# Designing a minibinder against an AcrR family regulator

The target is an AcrR family transcriptional regulator from Schumannella.

Target sequence: MPKKVDHDARRGEIADAFLRVTAREGYEAATSRAVAQELGVAIGALWHYFSGFDAVIDAAMDAVVARTNQRITATAEGLRGLAAVDAIVTEMLPLTKETRDEAHVVVGFWGRLSARGATAPDWSGDDDWLAALRRHLDEAKQLGELRPDADPEQLTTLLEAVFWGRQIVEVISSAPVDAAQHRAAAATALLPWIVTGAADGLAADRSDRIHTAHGQTPAPRASTT

Starting minibinder: MSEETKKFIEKLKEIEKKVDEGGDIFELRYEFFTVLFSVLDFIEEHPDDISDDEIELLDKMFERLAKKLGIEDAYRFYFRRHLRDRR

Here is the predicted structure of the unmutated complex.
């Protein structure tokens, strides 16, 4: 009997209605009444499927996460290293109508968590985008596409911050931001670590078998020429 | 040559002039990538409006500018692929 499938499909429809109202009218306009109106149902019909409106919001965010992971999996298929990282960057930035609409839900969801002193759900797992990003940055280092001193964990954290920042910039802008500007921000963040010209200089120094220096991270420097 | 390709060429020349005048390298690198991704978007949206010869011209201009901006290796190794892989 497919009752669970029919129930899950209806929950999906309600979550999608929340996303559409949020993208069109803004996060605060996406009330229980607005969602019910979007679906053409009485407000009480929502509560057959959800324990309350917070559960609708949670389901909408879960759907955004799942769709993001599906897009990344499809786009990164067969890619390795920085090519795969670029696919993830492309899917995580608000570059399309779909990802711009989703950014409204994402930014609103974090604002709600912050206002309540709550923490984000754990979406981690082998298929999540953050684990995929880290894995492909490790690959990029193994492939020699990153500087020998690049740290994939630090780069993952940096790119994550860029993704959230660009989503906020998009949501608070009065008009859609030029997609090229979002992409340029991510490229600028990666730029210091991509250069393999340092590998040519390091190859000349490969006789350096006696490395004793440890533990000190160089201080950040001003932009270079 | 399309009007959009002419605009890209003009933007790259303008960035190069600012580099030669001692402009802020961080800001000019950001402008460089903005033009690069705008060219990629144009190729994707209007593939018949730009020839392979025009793409090759832009690639050479990007490479020259990347050298002046101190990012030649990053362009040649990583970012150039995006431009050429659009075929």
């Amino acid at each position: 009997m497919p009752k669970k499938v029919d129930h899950d499909a209806r929950r999906g429809e309600i979550a999608d209605a929340f996303l559409r109202v949020t993208a069109r009218e803004g996060y605060e306009a996406a009330t229980s009444r607005a969602v019910a109106q979007e679906l053409g149902v009485a407000i009480g019909a929502l509560w057959h499927y959800f324990s309350g409106f917070d559960a609708v919001i949670d389901a909408a965010m879960d759907a955004v996460v799942a769709r993001t992971n599906q897009r990344i999996t499809a786009t990164a298929e067969g890619l390795r290293g920085l090519a795969a990282v670029d696919a993830i960057v492309t899917e995580m930035l608000p570059l399309t109508k779909e990802t711009r609409d989703e950014a409204h839900v994402v930014v609103g969801f974090w604002g709600r968590l912050s206002a309540r002193g709550a923490t984000a759900p754990d979406w981690s797992g082998d298929d999540d985008w953050l684990a995929a990003l880290r894995r492909h940055l490790d690959e990029a280092k193994q492939l020699g596409e990153l500087r020998p001193d690049a740290d994939p964990e630090q780069l993952t954290t940096l790119l994550e911050a860029v993704f959230w920042g660009r989503q906020i910039v998009e949501v608070i802008s009065s008009a859609p931001v030029d997609a090229a500007q979002h992409r340029a921000a991510a490229a600028t963040a990666l730029l210091p670590w991509i250069v393999t010209g340092a590998a040519d200089g390091l190859a000349a120094d490969r006789s350096d078998r006696i490395h004793t220096a440890h533990g000190q991270t160089p201080a950040p420097r001003a932009s270079t020429t | 040559m399309s009007e959009e390709t002419k605009k890209f060429i003009e933007k790259l020349k303008e960035i190069e002039k600012k580099v030669d005048e001692g402009g802020d390298i961080f800001e000019l690198r950001y402008e460089f990538f903005t033009v690069l991704f705008s060219v990629l978007d144009f190729i994707e949206e209007h593939p018949d409006d730009i020839s392979d010869d025009e793409i090759e011209l832009l690639d050479k201009m990007f490479e020259r500018l990347a050298k002046k901006l101190g990012i030649e290796d990053a362009y040649r190794f990583y970012f150039r692929r995006h431009l050429r892989d659009r075929r």

All structures and effects described here were computed from models of the binding interface, and none was measured.

## The aromatic residues of helices 2 and 4

Round 1 combined Phe26Tyr, Phe37Leu and Arg81Pro in the binder, and predicted affinity fell sharply relative to the template, the best design so far (here the starting one). Phe37, on binder helix 2, had rested on target Ala180, Arg183, Ala184 and Ala187, while Phe26 and Arg81 had no regular partners. The variant could not be placed reliably on the target. Leucine may have covered the alanines less well, or proline may have distorted helix 4.

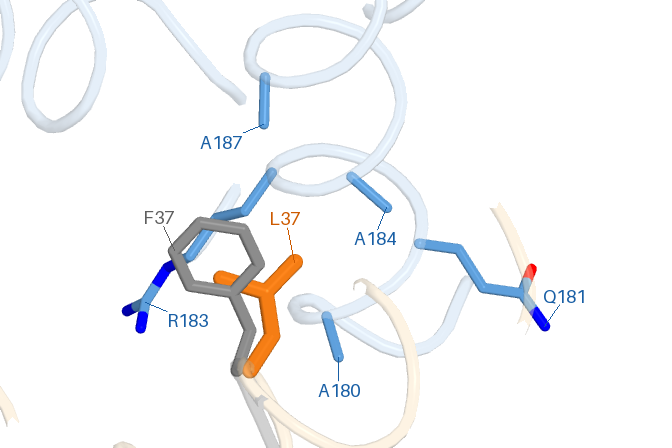
Phe37Leu, overlaid on the template's pose, by target Ala180, Arg183, Ala184 and Ala187, with the old side chain gray, the new one orange and target residues blue. Here and below, any dashes link polar atoms that lie close in one sampled model; the text goes by what most predictions agree on, which may be fewer bonds.

Round 2 made Phe77Ile, Tyr78His and Arg81Glu, all on helix 4, and was predicted to be very harmful. Phe77 had touched target Glu145. Tyr78 had lain against target Leu82 and Ile194, with hydrogen bonds to the Leu82 backbone and to Asp86. No dependable complex emerged. Shrinking both rings plausibly removed nonpolar surface, though the charge reversal could also have mattered.

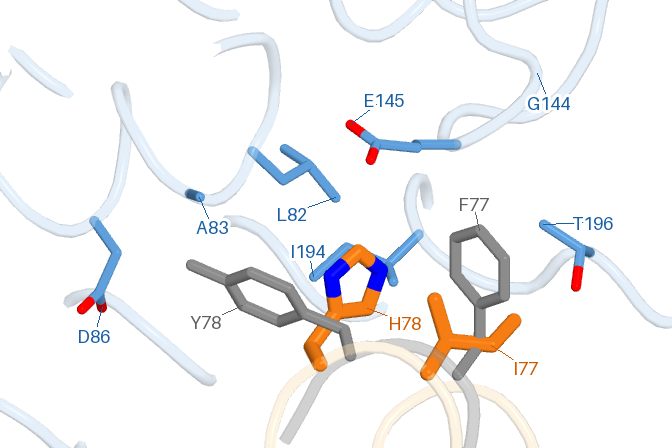
Tyr78His and Phe77Ile, overlaid on the template's pose, near target Leu82, Asp86, Glu145 and Ile194.

In round 3, Arg29Lys, Phe33Tyr and Phe37Ala were expected to reduce affinity greatly. Arg29 had only grazed target Leu191, but Phe33 had covered target Ala184, Ala187 and Leu191, next to Phe37. The variant's position was uncertain. Alanine-rich surfaces offer little bulk or hydrogen bonding, so removing one ring and adding a hydroxyl to the other probably made a poor match.

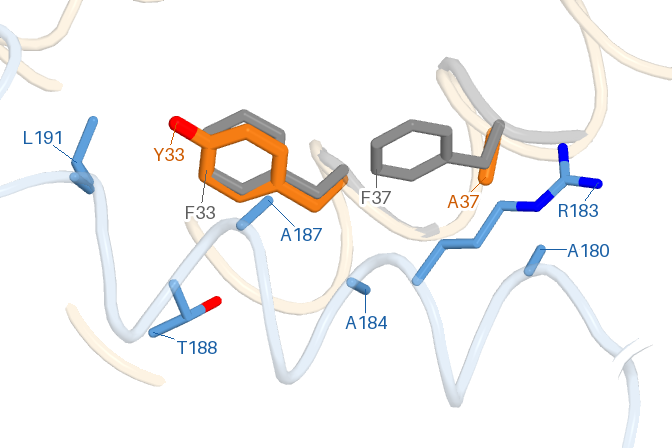
Phe33Tyr and Phe37Ala, overlaid on the template's pose, facing target Ala180, Ala184, Ala187 and Leu191.

## Helix 2 opposite target Ala180

Round 4 tested Thr34Phe alone, and predicted affinity stayed about level. Threonine had brushed target Ala180, Gln181 and Ala184, whereas phenylalanine packed against Asp178, Ala180 and Gln181. The binder also moved, so that its Asp73 lost a hydrogen bond to the backbone of target Gly197 and its Phe77 left target Glu145. Gains and losses may have cancelled, and the substitution was not kept.

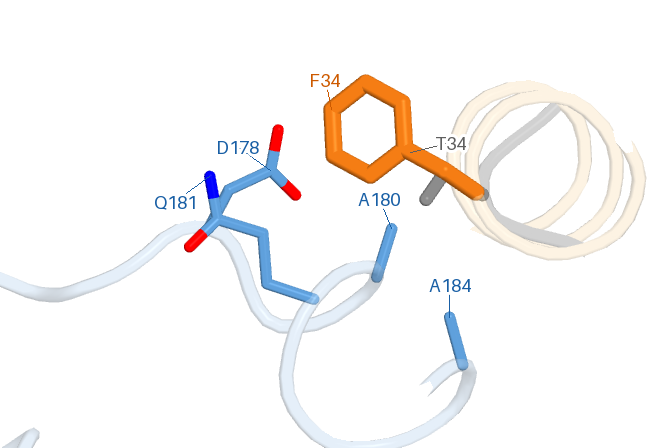
Thr34Phe beside target Asp178, Ala180, Gln181 and Ala184.

With Phe37Glu in round 5, predicted affinity dropped steeply. The ring's packing on target Ala180, Arg183, Ala184 and Ala187 gave way to an unreliable model. Glutamate might in principle have paired with that arginine, but a carboxylate is costly to bury against methyl groups. This single substitution suggested that position 37 needed nonpolar bulk.

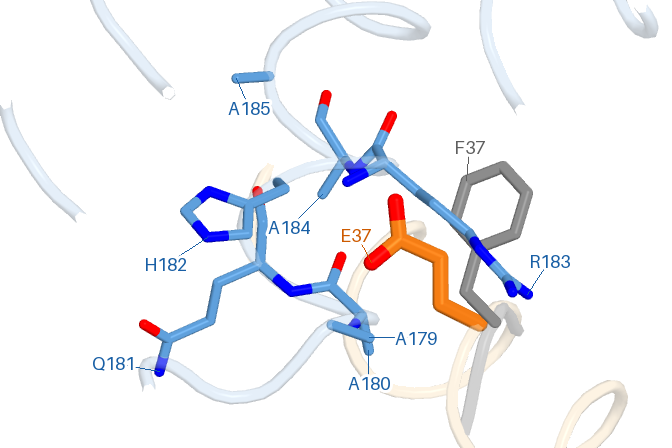
Phe37Glu, overlaid on the template's pose, against the target stretch from Ala179 to Ala185.

## Helix 4 and the target loop around Ile194

Round 6 introduced Asp24Ile, Leu69Asp and Phe77Leu, which together were predicted to be harmful. Only Phe77 had a consistent partner, target Glu145, and the variant found no well-defined position. Losing the ring may have mattered, or an aspartate in place of Leu69 may have unsettled binder helix 3. The starting design remained the template.

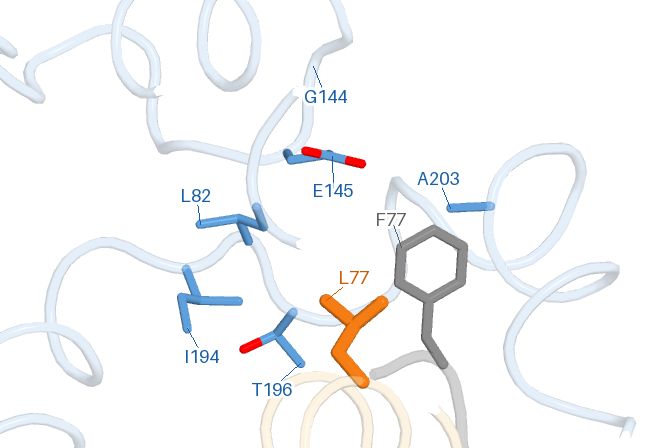
Phe77Leu near target Leu82, Glu145, Ile194 and Thr196.

Round 7 made the single substitution Arg76Tyr on helix 4, and predicted affinity rose sharply. Arginine had made no lasting contact, and tyrosine merely grazed target Thr196, too little to explain the gain. The binder, however, settled differently. Its Phe77 left target Glu145 for Leu82 and Asp86, and its Arg29 packed on target Leu191. Binder Tyr78 gave up target Leu82, and the bond from Asp73 to target Gly197 disappeared. The benefit probably came from this reseating, and the variant became the template.

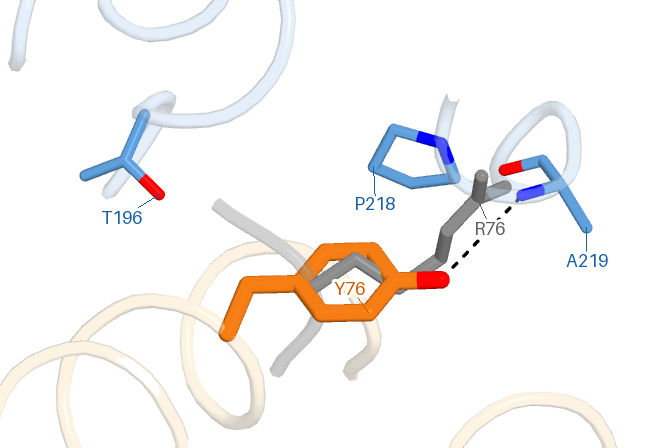
Arg76Tyr, with the earlier binder overlaid on the variant's pose, near target Thr196, Pro218 and Ala219.

Glu72Trp, Tyr78Met and Arg80Leu, in round 8, were expected to reduce affinity substantially. Tyr78 had by then been resting on target Ala187 and Ile194, and Arg80 on target Ile210, while Glu72 had no stable partner. The complex could not be modelled with confidence. Flexible methionine may have been a poor substitute for a flat ring, although the other substitutions could equally have contributed.

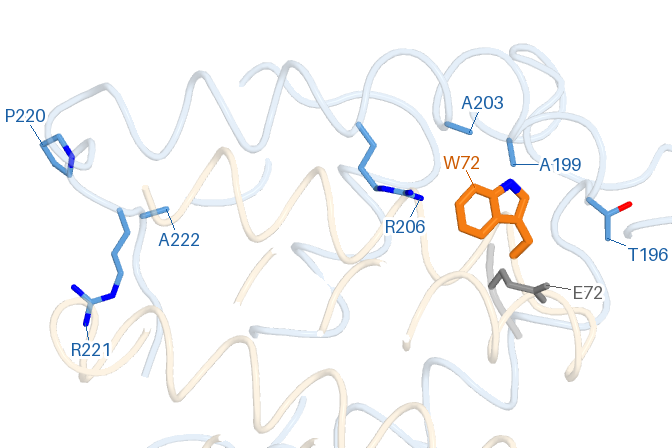
Glu72Trp near target Thr196, Ala199, Ala203 and Arg206.

Predicted affinity fell heavily in round 9, which brought Tyr76Glu, Leu83Gly and Arg86Gln. Of these binder residues, only Tyr76 had touched the target, lightly at Thr196. The variant had no trustworthy placement. It lacked the tyrosine gained in round 7, and glycine, which favors helices poorly, may also have loosened helix 4.

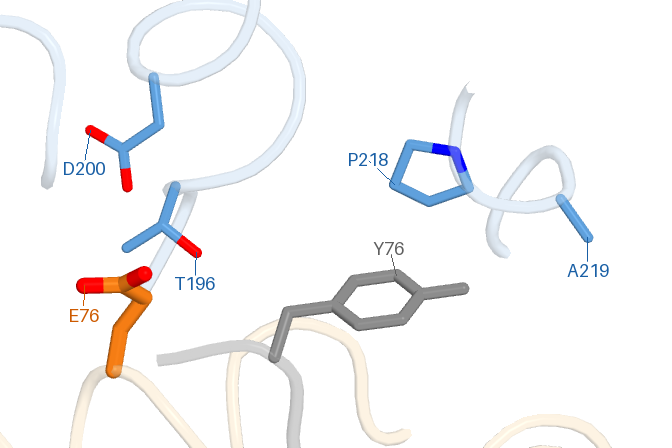
Tyr76Glu, overlaid on the template's pose, near target Thr196, Asp200, Pro218 and Ala219.

## Helix 2 and its surroundings

Round 10 tried Thr5Val on helix 1, which was predicted to be harmless. Neither side chain made steady contact with the target, and the two are similar in shape. The binder shifted with no apparent benefit, so the template kept threonine.

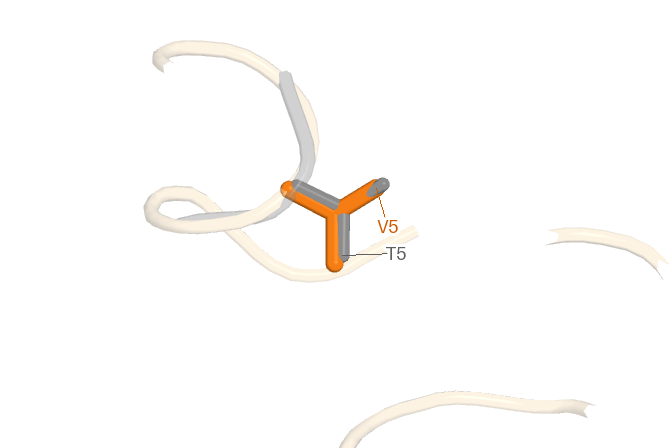
Thr5Val, with the earlier binder overlaid on the variant's pose and no target residue close enough to draw.

Round 11 combined Ser38Leu, Lys67Ile and Ala74Glu and was predicted to be strongly harmful. Ser38 had skimmed target Asp178 and Ala180, Ala74 had skimmed target Leu191 and Ile194, and Lys67 had no regular contact. No convincing arrangement was found. Both small residues may have lacked room to grow, and glutamate would have brought a charge to a hydrophobic patch.

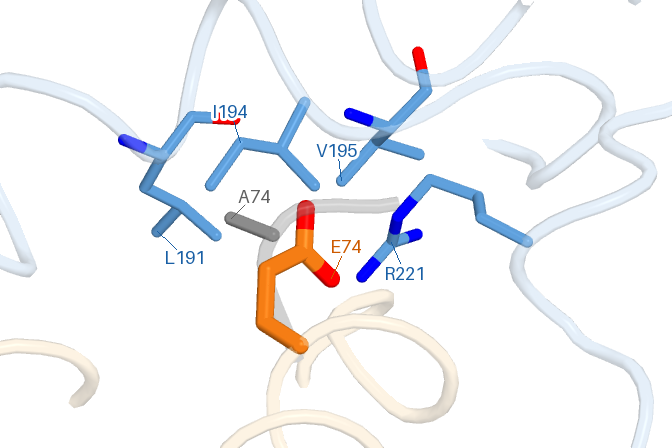
Ala74Glu beside target Leu191, Ile194, Val195 and Arg221.

In round 12, Tyr30Met, Phe37Trp and His82Tyr lowered predicted affinity markedly. Tyr30 had hydrogen bonded to the backbone of target Gln181 and lain across Ala184, Ala185 and Thr188. Binder His82 had hydrogen bonded to target Asp86, and Phe37 had occupied its alanine patch. The variant's placement was again doubtful. Methionine cannot reproduce the tyrosine hydroxyl's bond, and tryptophan may have been too large, but neither was tested separately.

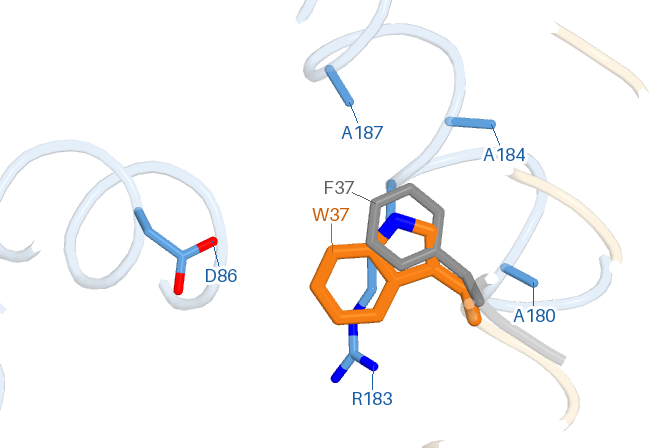
Phe37Trp against target Ala180, Arg183, Ala184 and Ala187.

Thr34Val, in round 13, left predicted affinity essentially unchanged. Threonine had lightly touched target Ala180, Gln181 and Ala184, and valine lightly touched just the alanines. As the binder shifted, its His82 gained a hydrogen bond to target Arg183, while Tyr30 lost target Ala185 and Tyr78 lost target Ile194. Together with round 4, this suggested a tolerant position. The template was retained.

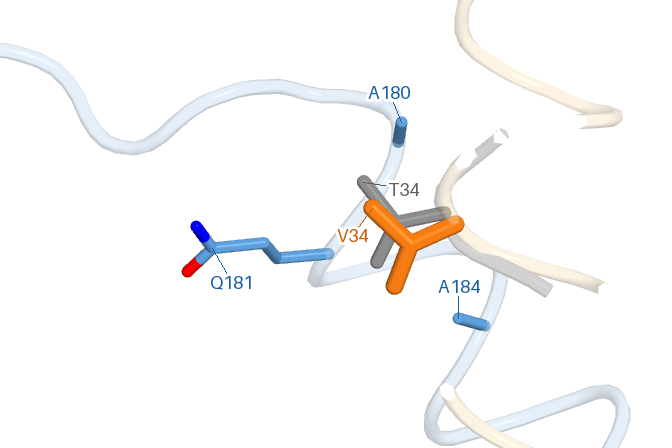
Thr34Val beside target Ala180, Gln181 and Ala184.

## The surface around target Ala187 and Leu191

Round 14 made Tyr76Arg, Tyr78Phe and Arg81Lys, and was expected to reduce affinity greatly. The restored arginine lost the light touch on target Thr196. Phe78 kept target Ala187 but lost Ile194, while Lys81 preserved the salt bridge that Arg81 had made with target Asp86. The binder moved, and its Asp73 regained the bond to target Gly197 seen in the starting design. Undoing round 7 was a likely cause, possibly compounded by poorer packing at position 78.

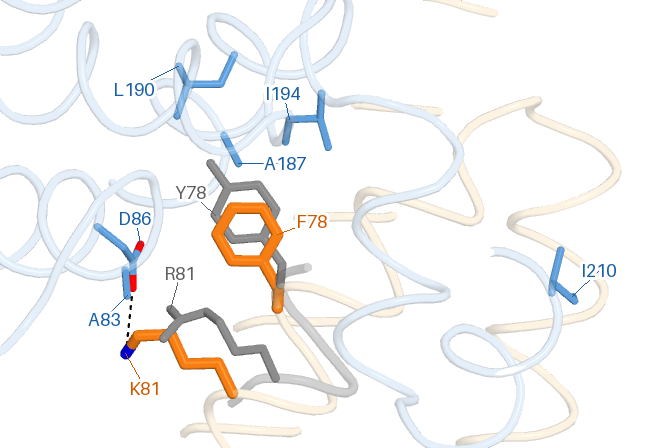
Tyr78Phe and Arg81Lys near target Asp86, Ala187, Leu190 and Ile194.

Round 15 made Phe33Leu, Thr34Val and Lys60Glu, and was expected to enhance affinity greatly. Leucine met the same target residues as phenylalanine had: Ala184, Ala187 and Leu191. With a shift of the binder, Val34 packed on target Gln181, which threonine had only brushed. Position 60, on helix 3, had no steady contact before or after. Since Thr34Val alone had been neutral, the gain may have come from a closer fit of leucine, from the altered charge, or from the combination. All three substitutions entered the template.

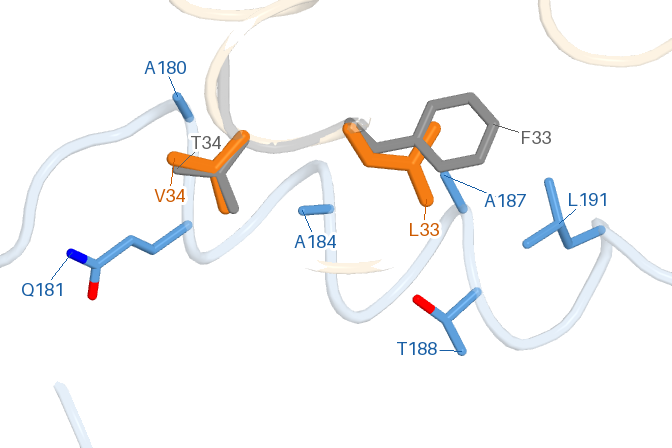
Phe33Leu and Thr34Val, with the earlier binder overlaid on the variant's pose, facing target Gln181, Ala184, Ala187 and Leu191.

With Lys7Glu, Arg29Gln and Tyr78Lys in round 16, predicted affinity fell a long way. Position 7 stayed out of contact, and Gln29 lost the packing that arginine had made on target Leu191. Lys78 traded target Ala187 and Ile194 for a salt bridge with Asp86. The binder shifted, taking its Asp73 off target Ile194 and its Phe77 off target Ala83 and Asp86. The new ion pair apparently could not repay so much lost packing.

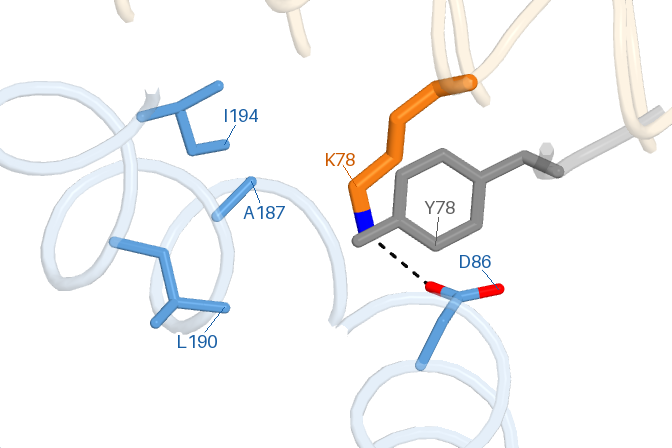
Tyr78Lys among target Asp86, Ala187, Leu190 and Ile194.

Round 17 introduced Ile9Val, Glu54Asp and Ile71Pro and was predicted to be harmful. Positions 9 and 54 made no steady target contact in either form, and proline still touched target Leu191, as isoleucine had. In the shifted complex, however, binder Leu33 lost target Ala187 and Tyr78 lost target Ile194. Proline may have altered the backbone of helix 4, though its effect was not isolated. These substitutions were dropped.

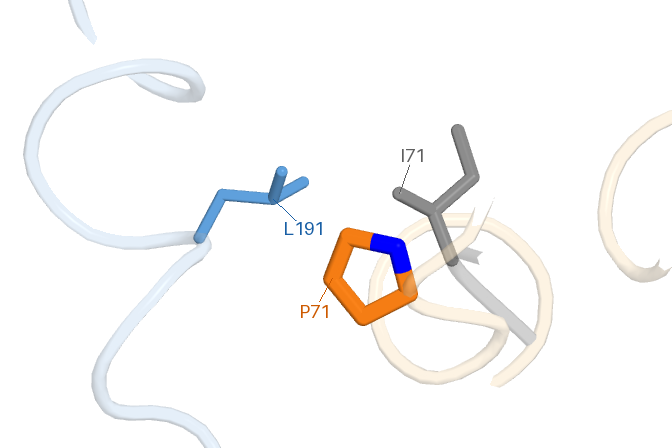
Ile71Pro, with the earlier binder overlaid on the variant's pose, beside target Leu191.

## The interface as a whole

The best design was the template from round 15, carrying Phe33Leu, Thr34Val, Lys60Glu and Arg76Tyr. Its predicted affinity was far above that of the start, and its interface was modelled with confidence.

Final minibinder: MSEETKKFIEKLKEIEKKVDEGGDIFELRYEFLVVLFSVLDFIEEHPDDISDDEIELLDEMFERLAKKLGIEDAYYFYFRRHLRDRR

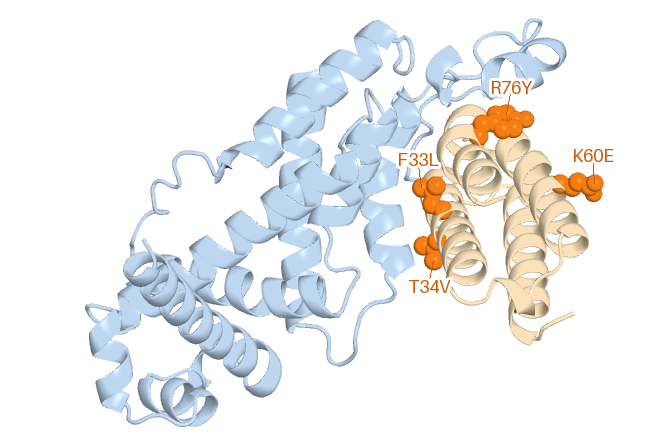
The final complex, with the target pale blue, the binder pale orange and side chains that differ from the start as orange spheres.

The predictions favored nonpolar cover for the target helix running from Ala180 to Leu191. Binder Phe37 lay over its alanines, Leu33 spanned Ala184, Ala187 and Leu191, and Ile71 and Arg29 also packed on Leu191. Binder Tyr30 added a hydrogen bond to the target Gln181 backbone, while position 34 accepted threonine, valine or phenylalanine.

On helix 4, the models favored aromatic residues at positions 76 to 78. In the final complex Tyr76 lay on target Arg206, Phe77 on target Leu82, Ala83, Asp86 and Ile194, and Tyr78 on target Ala187 and Ile194. Charged residues completed the interface, although their individual value was not tested. Binder Asp41, Asp73 and Arg81 paired with target Arg183, Arg206 and Asp86 respectively. Binder Asp73 also hydrogen bonded to target Thr196, and Arg80 and Arg84 rested on target Leu202.

The predictions argued most directly against glutamate at binder position 37 and arginine at 76. Less certainly, because these came in combinations, they disfavored other replacements of Phe37, any replacement of Tyr30, Phe77 or Tyr78, a charge at position 74, and proline or glycine in helix 4.